A binder for the 4Fe-4S ferredoxin-type domain-containing protein from Clostridia faced a chemically mixed site. Aromatic residues on a short strand and aliphatic residues on helices lay among charged groups, so the problem was to cover nonpolar surface without leaving charges or backbone groups stripped of water and unpaired. All structures and binding effects described here were computed rather than measured, and experiments might show otherwise.

Target sequence: MLGKRYDVFEKIGGRRNMCAECGMNPCHPRCPNAPEPVPVHECVKCGYGILVGDKFWDSPEGKICEECVDDMSAEEILKLCGESLTEAEKEER

Starting nanobody: EVQLVESGGGLVKPGGSLRLSCAASGFTFSDSIMAWFRQAPGKEREFVSAIDKYGSTDYARSVKGRFTISRDNAKNSLYLQMNSLRAEDTAVYYCAAAIRDYDGTRIRLSLYWGQGTLVTVSS

Folding the sequences together gives this model.
Amino acid sequence: MLGKRYDVFEKIGGRRNMCAECGMNPCHPRCPNAPEPVPVHECVKCGYGILVGDKFWDSPEGKICEECVDDMSAEEILKLCGESLTEAEKEER
Amino acid sequence: EVQLVESGGGLVKPGGSLRLSCAASGFTFSDSIMAWFRQAPGKEREFVSAIDKYGSTDYARSVKGRFTISRDNAKNSLYLQMNSLRAEDTAVYYCAAAIRDYDGTRIRLSLYWGQGTLVTVSS
Repeated sequence: MLGKRYDVFEKIGGRRNMCAECGMNPCHPRCPNAPEPVPVHECVKCGYGILVGDKFWDSPEGKICEECVDDMSAEEILKLCGESLTEAEKEER
Repeated sequence: EVQLVESGGGLVKPGGSLRLSCAASGFTFSDSIMAWFRQAPGKEREFVSAIDKYGSTDYARSVKGRFTISRDNAKNSLYLQMNSLRAEDTAVYYCAAAIRDYDGTRIRLSLYWGQGTLVTVSS
């Protein structure tokens, strides 16, 4: 029966599975071998993923990434702003 | 305390011109989307024109070519030059601001309104 199966690999000091590109485990975030981030939302304008920590607008049409908010026309933004206020007022009844 | 104060409304004959002004305070004017809306008696408030922080403009089809929106960030002021006025342009004109704010990672876009200024186009 294995007595202390966790302490042996801790004593080595270096990990055999360190990334060949960045020398770290887990990989440096800018390393080409870093795993792809998992989106928590999808932008309804462009369809791209919205990651944890990314800014987004929770609009009446759905989640809109900050880049798409910056690219939207002033008229479109103003229309959706009116809808957001109306929806919030209804919910507070 | 966001404040938007319109001025420049009045009575004008068809084909005439007016220039509306909106003095803004209580927010970073240069970072806002600014707009004009109007409401004729018995009608819903309608979009007239908007200008974003980069100076890009939008116009309702009914006013395009006759109205010109502009902003002066140094004076915290929004303008609407109205030319070739028609009877159907008679309305209360409202200054509006869409102001970007953040709640953590959520973007909030809040819409604020002025009190309005009356424009009457009549023979």

Residues were numbered sequentially along each chain, not by an antibody scheme. In the starting model, the binder's CDR3 loop ran along the target strand from Phe56 to Asp58, while CDR1, CDR2 and the framework met the target helix bearing Ala74, Glu75 and Leu78. Each design was made from, and compared with, the best so far, called the reference.

## Design 1: position 107

Bearing the Ile107→Pro substitution, the binder was predicted to bind the target far less strongly. Ile107, in CDR3, had rested against target Lys55, Phe56, Trp57 and Glu66, with its backbone hydrogen-bonded to that of Phe56. The variant could not be placed reliably. Proline lacks an amide hydrogen and restricts the backbone, so it probably disrupted this pairing.

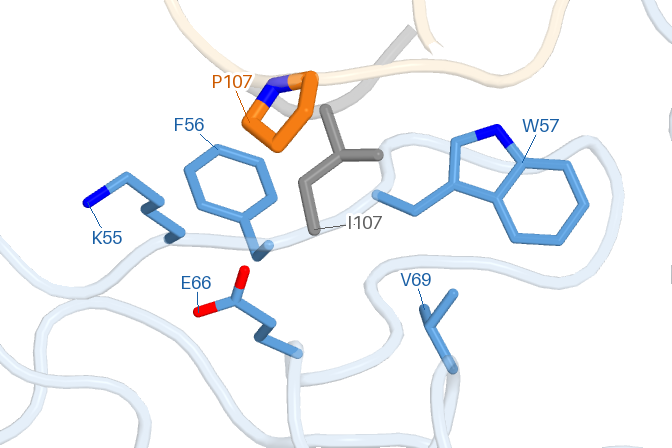
Ile107→Pro, overlaid on the reference pose near target Lys55, Phe56, Trp57 and Glu66, with the old side chain gray, the new one orange and target residues blue. In every panel, a dashed line is a polar contact in that particular model; only those that persist from model to model count as bonds in the text.

## Design 2: positions 33, 102 and 109

The set Ile33→Phe, Tyr102→Thr and Leu109→Gln greatly underperformed the reference in predicted binding. Ile33 had touched target Ala74, Ile77 and Leu78, Tyr102 had met target Lys55 and hydrogen-bonded to Glu66, and Leu109 had lain against target Trp57. No dependable complex emerged. Crowding at 33, lost reach at 102 or new polarity at 109 could each have contributed.

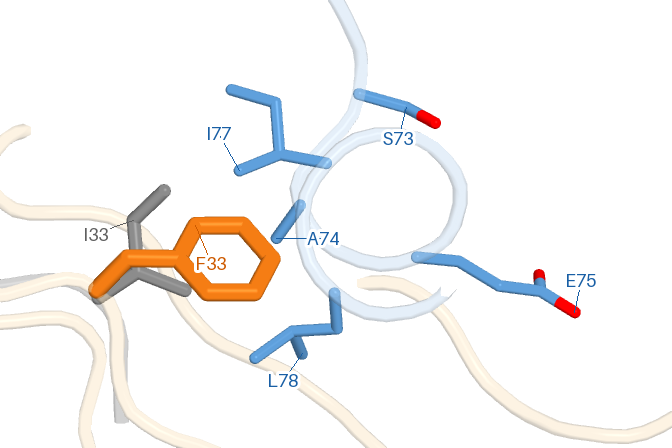
Ile33→Phe, overlaid on the reference pose near target Ala74, Ile77 and Leu78.

## Design 3: positions 98 and 105

Relative to the reference, Ala98→His with Thr105→Gln made the modelled interaction much weaker. Ala98 had only grazed target Leu78, while Thr105 had sat against target Gly53 and Asp54 and shared a backbone hydrogen bond with Phe56. Either larger side chain might have fitted poorly, but the resulting pose was too uncertain to tell.

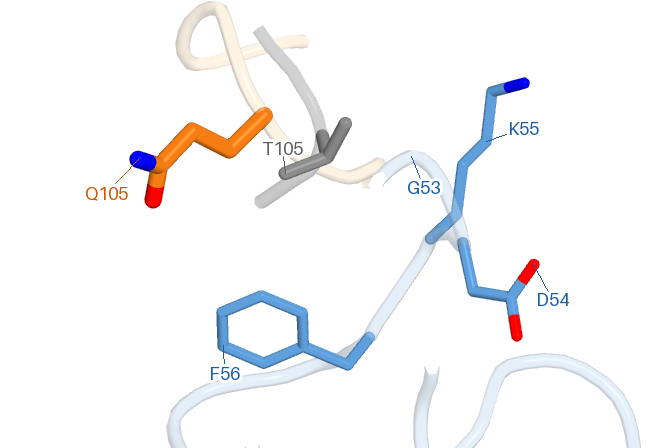
Thr105→Gln, overlaid on the reference pose near target Gly53, Asp54 and Phe56.

## Design 4: position 50

Ala50→Leu, compared with the reference, was predicted to reduce affinity sharply. This CDR2 alanine had made only glancing contact with target Ala74 and Leu78, and the variant had no well-defined placement. Light contact need not mean spare room, and leucine was probably too large for the gap.

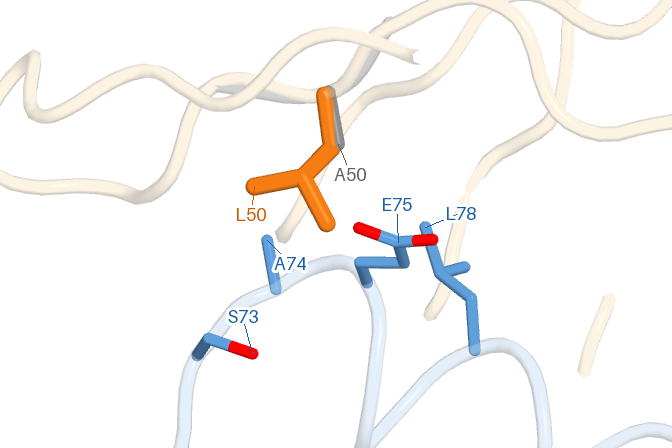
Ala50→Leu, overlaid on the reference pose near target Ala74 and Leu78.

## Design 5: positions 58 and 111

Bearing Asp58→Arg and Leu111→Tyr, the binder was expected to bind far less strongly. The binder's Asp58, in CDR2, had hydrogen-bonded to the backbone of target Ala74 and Glu75, and its Leu111 had touched target Cys81. A carboxylate suits the exposed amide groups at the start of a helix, whereas arginine does not. That offered one explanation, although the complex was unresolved and the bulky tyrosine could also have mattered.

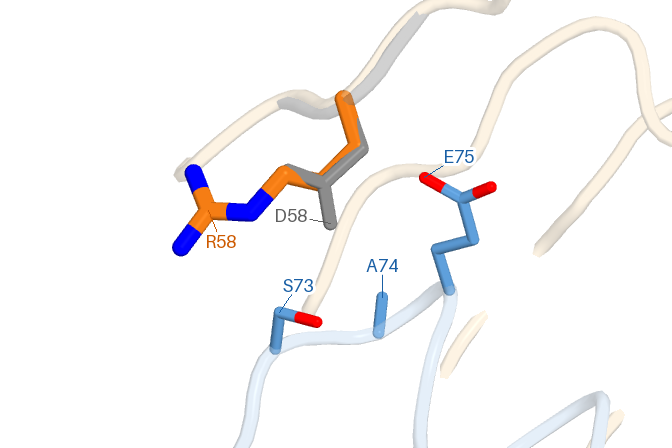
Binder Asp58→Arg, overlaid on the reference pose near target Ser73, Ala74 and Glu75.

## Design 6: positions 50, 58 and 111

The combination Ala50→Met, Asp58→Glu and Leu111→Gly fell far below the reference in computed binding. Methionine added bulk near target Ala74, glutamate lengthened the side chain that had bonded to the helix backbone, and glycine removed the one that had met target Cys81. No reliable pose was found, and the effects could not be separated.

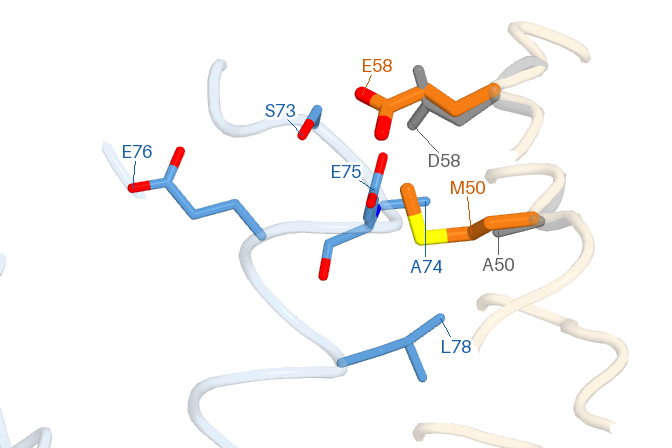
Binder Asp58→Glu and Ala50→Met, overlaid on the reference pose near target Ala74, Glu75 and Leu78.

## Design 7: positions 105 and 110

Relative to the reference, Thr105→Gly with Ser110→Pro made the predicted interaction much weaker. Glycine gave up the side chain beside target Gly53 and Asp54, whereas Ser110 had held no lasting target contact. The binding geometry became uncertain, perhaps because loosening one part of CDR3 or stiffening another altered the loop's shape.

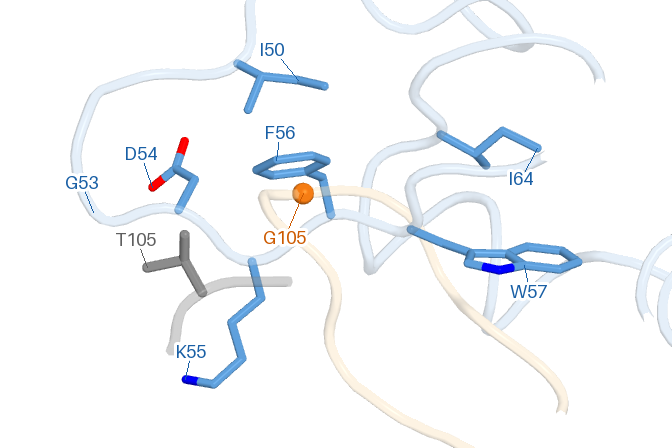
Thr105→Gly, overlaid on the reference pose near target Gly53, Asp54, Lys55 and Phe56.

## Design 8: positions 35 and 50

Ala35→Ile with Ala50→Asn was predicted to reduce affinity compared with the reference. Ala35, in CDR1, had packed against target Leu78, which Ala50 also brushed. Enlarging both may have crowded that leucine, though the variant's placement was too doubtful to confirm this. The starting nanobody remained the reference.

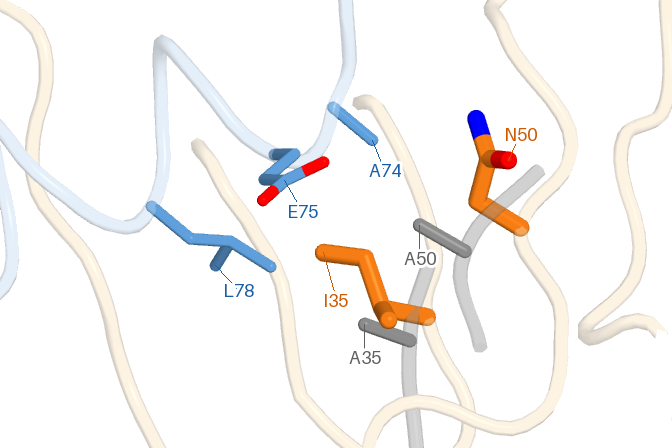
Ala50→Asn and Ala35→Ile near target Ala74, Glu75 and Leu78.

## Design 9: positions 31 and 108

Bearing Asp31→Glu and Arg108→Leu, the binder was predicted to bind the target more strongly. Neither position 31 in CDR1 nor position 108 in CDR3 touched the target consistently before or after, so the contacts did not explain the gain. Both substitutions were carried forward in the new reference.

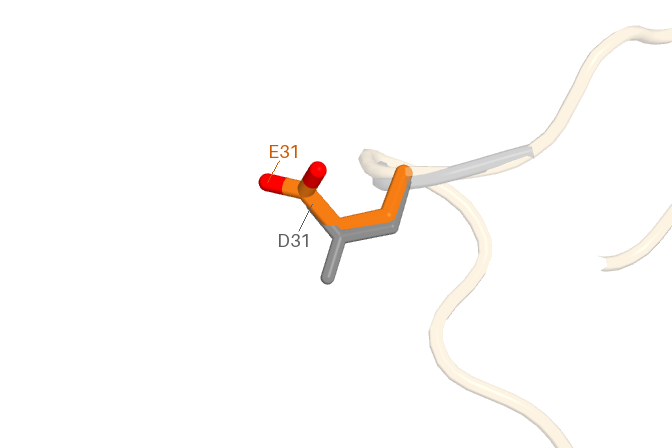
Asp31→Glu, with no target residue close enough to be drawn.

## Design 10: position 111

Leu111→Val greatly underperformed the new reference in modelled binding. Leu111 had reached target Cys81, and with valine the complex was poorly defined. Valine is also nonpolar, but it is shorter and branches nearer the backbone, which suggested that reach or shape mattered here.

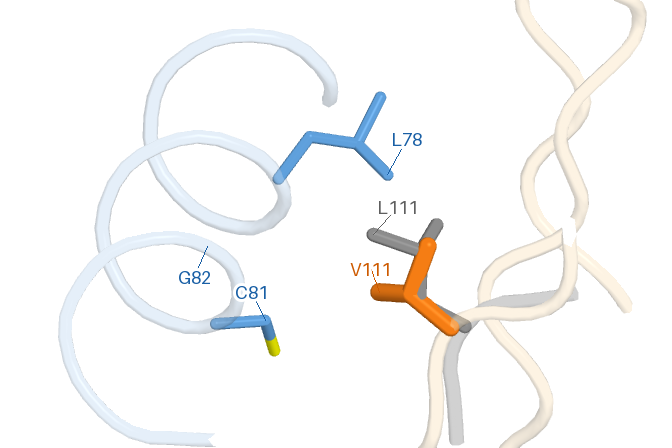
Leu111→Val near target Leu78, Cys81 and Gly82.

## Design 11: positions 102 and 105

Relative to the reference, Tyr102→Glu with Thr105→Asp made the computed interaction weaker. Glu102 gained a salt bridge to target Lys55 but lost tyrosine's hydrogen bond to target Glu66. Asp105 kept the backbone pairing with target Phe56 and added a hydrogen bond to the backbone of Gly53. These gains may have been outweighed by the cost of desolvating carboxylates near the target's acidic Asp54 and Glu66.

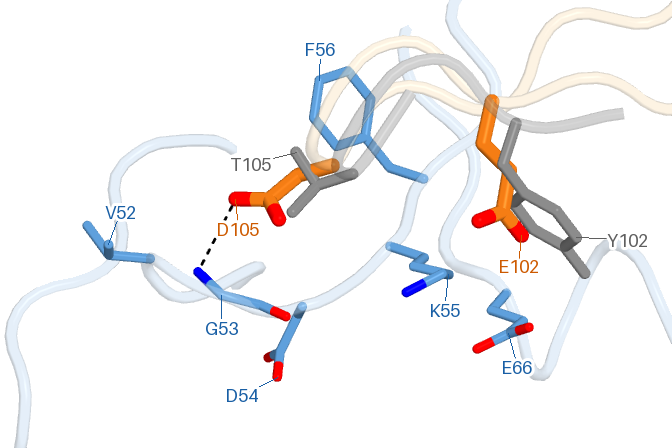
Thr105→Asp and Tyr102→Glu near target Gly53, Asp54, Lys55, Phe56 and Glu66.

## Design 12: positions 105 and 109

Thr105→Leu with Leu109→Lys was predicted to reduce affinity greatly compared with the reference. There, Leu109 had touched target Ile77 as well as Trp57, a nonpolar setting likely to penalize a charge. Leucine might also have fitted badly where Thr105 had met target Gly53 and Asp54. No trustworthy pose was available to distinguish these possibilities.

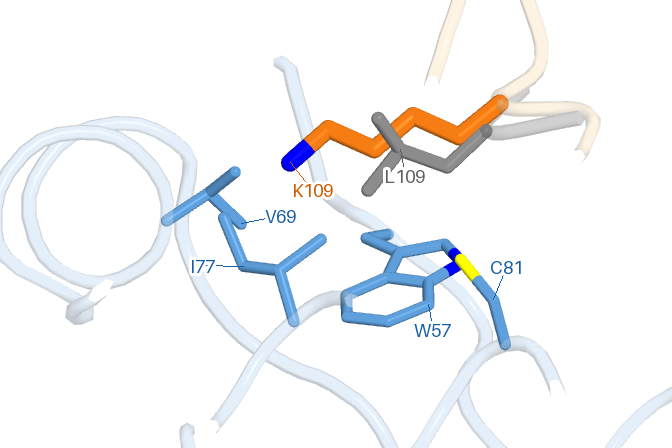
Leu109→Lys, overlaid on the reference pose near target Trp57, Val69, Ile77 and Cys81.

## Design 13: position 109

Bearing the Leu109→Phe substitution, the binder was predicted to bind more strongly. Phenylalanine retained leucine's contacts with target Trp57 and Ile77 and extended to Val69 and Cys81. Its broad ring appeared to fill the nonpolar space between the target's strand and helices more completely. Because it was the only substitution, the gain could be assigned to it, and this design became the reference.

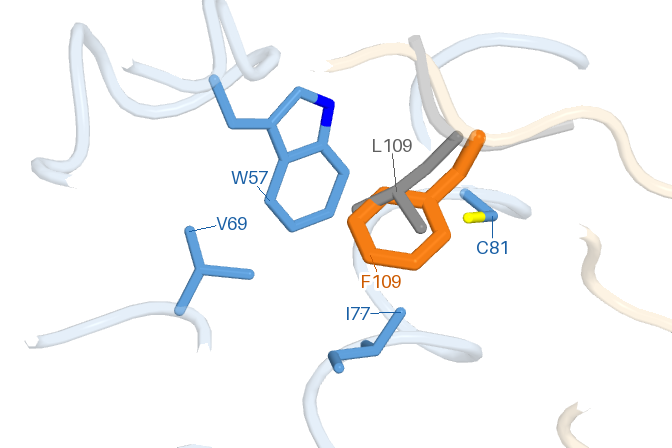
Leu109→Phe near target Trp57, Val69, Ile77 and Cys81.

## Design 14: positions 106 and 111

The pair Arg106→Glu and Leu111→Val fell far short of the reference in predicted binding. Arg106, originally salt-bridged to target Asp58, had by now come to rest on target Phe56, while Leu111 still met Cys81. The variant had no convincing pose. Glutamate might have been repelled by target Asp58, but valine alone had caused a large loss in design 10 and could have sufficed here.

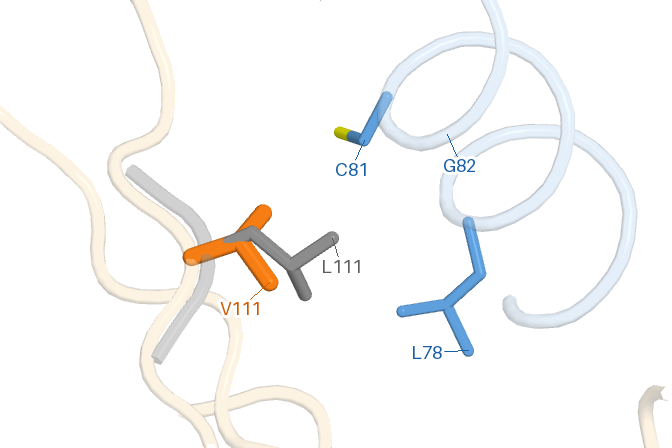
Leu111→Val, overlaid on the reference pose near target Leu78, Cys81 and Gly82.

## Design 15: position 107

Relative to the reference, Ile107→Thr made the modelled interaction much weaker. Threonine preserved the backbone pairing with target Phe56 and the contact with Trp57, and added hydrogen bonds to Glu66 and the Phe56 backbone. However, packing against target Lys55, Phe56 and Glu66 disappeared, and the binder shifted. The new polar bonds apparently could not replace isoleucine's nonpolar bulk.

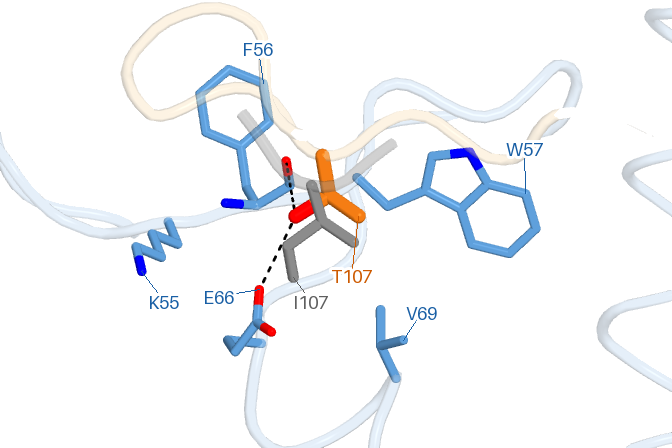
Ile107→Thr near target Lys55, Phe56, Trp57 and Glu66.

## Design 16: positions 98, 106 and 110

Ala98→Val, Arg106→Tyr and Ser110→Asn together were predicted to enhance affinity compared with the reference. Val98 packed against target Leu78, which alanine had only skimmed, and binder Ala35 regained contact with that leucine. Tyr106 lay against target Asp58 as well as Phe56, while Asn110 made no persistent contact. Fuller packing was a plausible cause, although no substitution was tested alone. All three were kept.

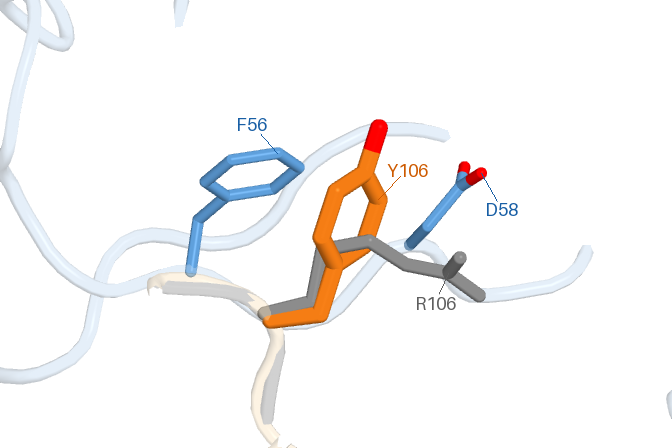
Arg106→Tyr near target Phe56 and Asp58.

## The final design

Design 16 was the best overall, carrying Asp31→Glu, Ala98→Val, Arg106→Tyr, Arg108→Leu, Leu109→Phe and Ser110→Asn. Its predicted binding far exceeded that of the starting nanobody, and its interface was modelled with moderate confidence.

Final sequence: EVQLVESGGGLVKPGGSLRLSCAASGFTFSESIMAWFRQAPGKEREFVSAIDKYGSTDYARSVKGRFTISRDNAKNSLYLQMNSLRAEDTAVYYCAAVIRDYDGTYILFNLYWGQGTLVTVSS

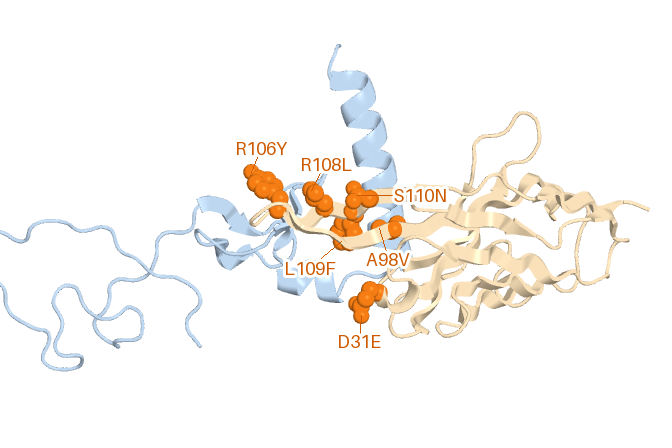
The whole final complex, with the target pale blue, the binder pale orange and side chains that differ from the start as orange spheres.

Along the target strand, the predictions favored a CDR3 whose backbone paired with Phe56 through binder Thr105 and Ile107, with nonpolar bulk at 107 and an aromatic ring at 109 against target Trp57, Val69, Ile77 and Cys81. Binder Tyr102 and the unvaried Arg100 supplied polar partners for target Glu66, and the arginine also bridged to Asp70. The binder's Val98, Tyr106 and Asn110 were supported only as a group, as were Glu31 and Leu108.

Against the helix bearing target Ala74 and Leu78, the favored binder kept nonpolar Ile33, small alanines at 35 and 50, phenylalanines at 37 and 47, and Asp58 to accept backbone hydrogen bonds. Leucine was preferred at 111, although it was no longer among the final contacts. The predictions argued most directly against proline or threonine at 107, leucine at 50 and valine at 111. Less directly, they discouraged polar residues at 109 and added acidic residues at 102 and 105, even when those acids formed new bonds with the target.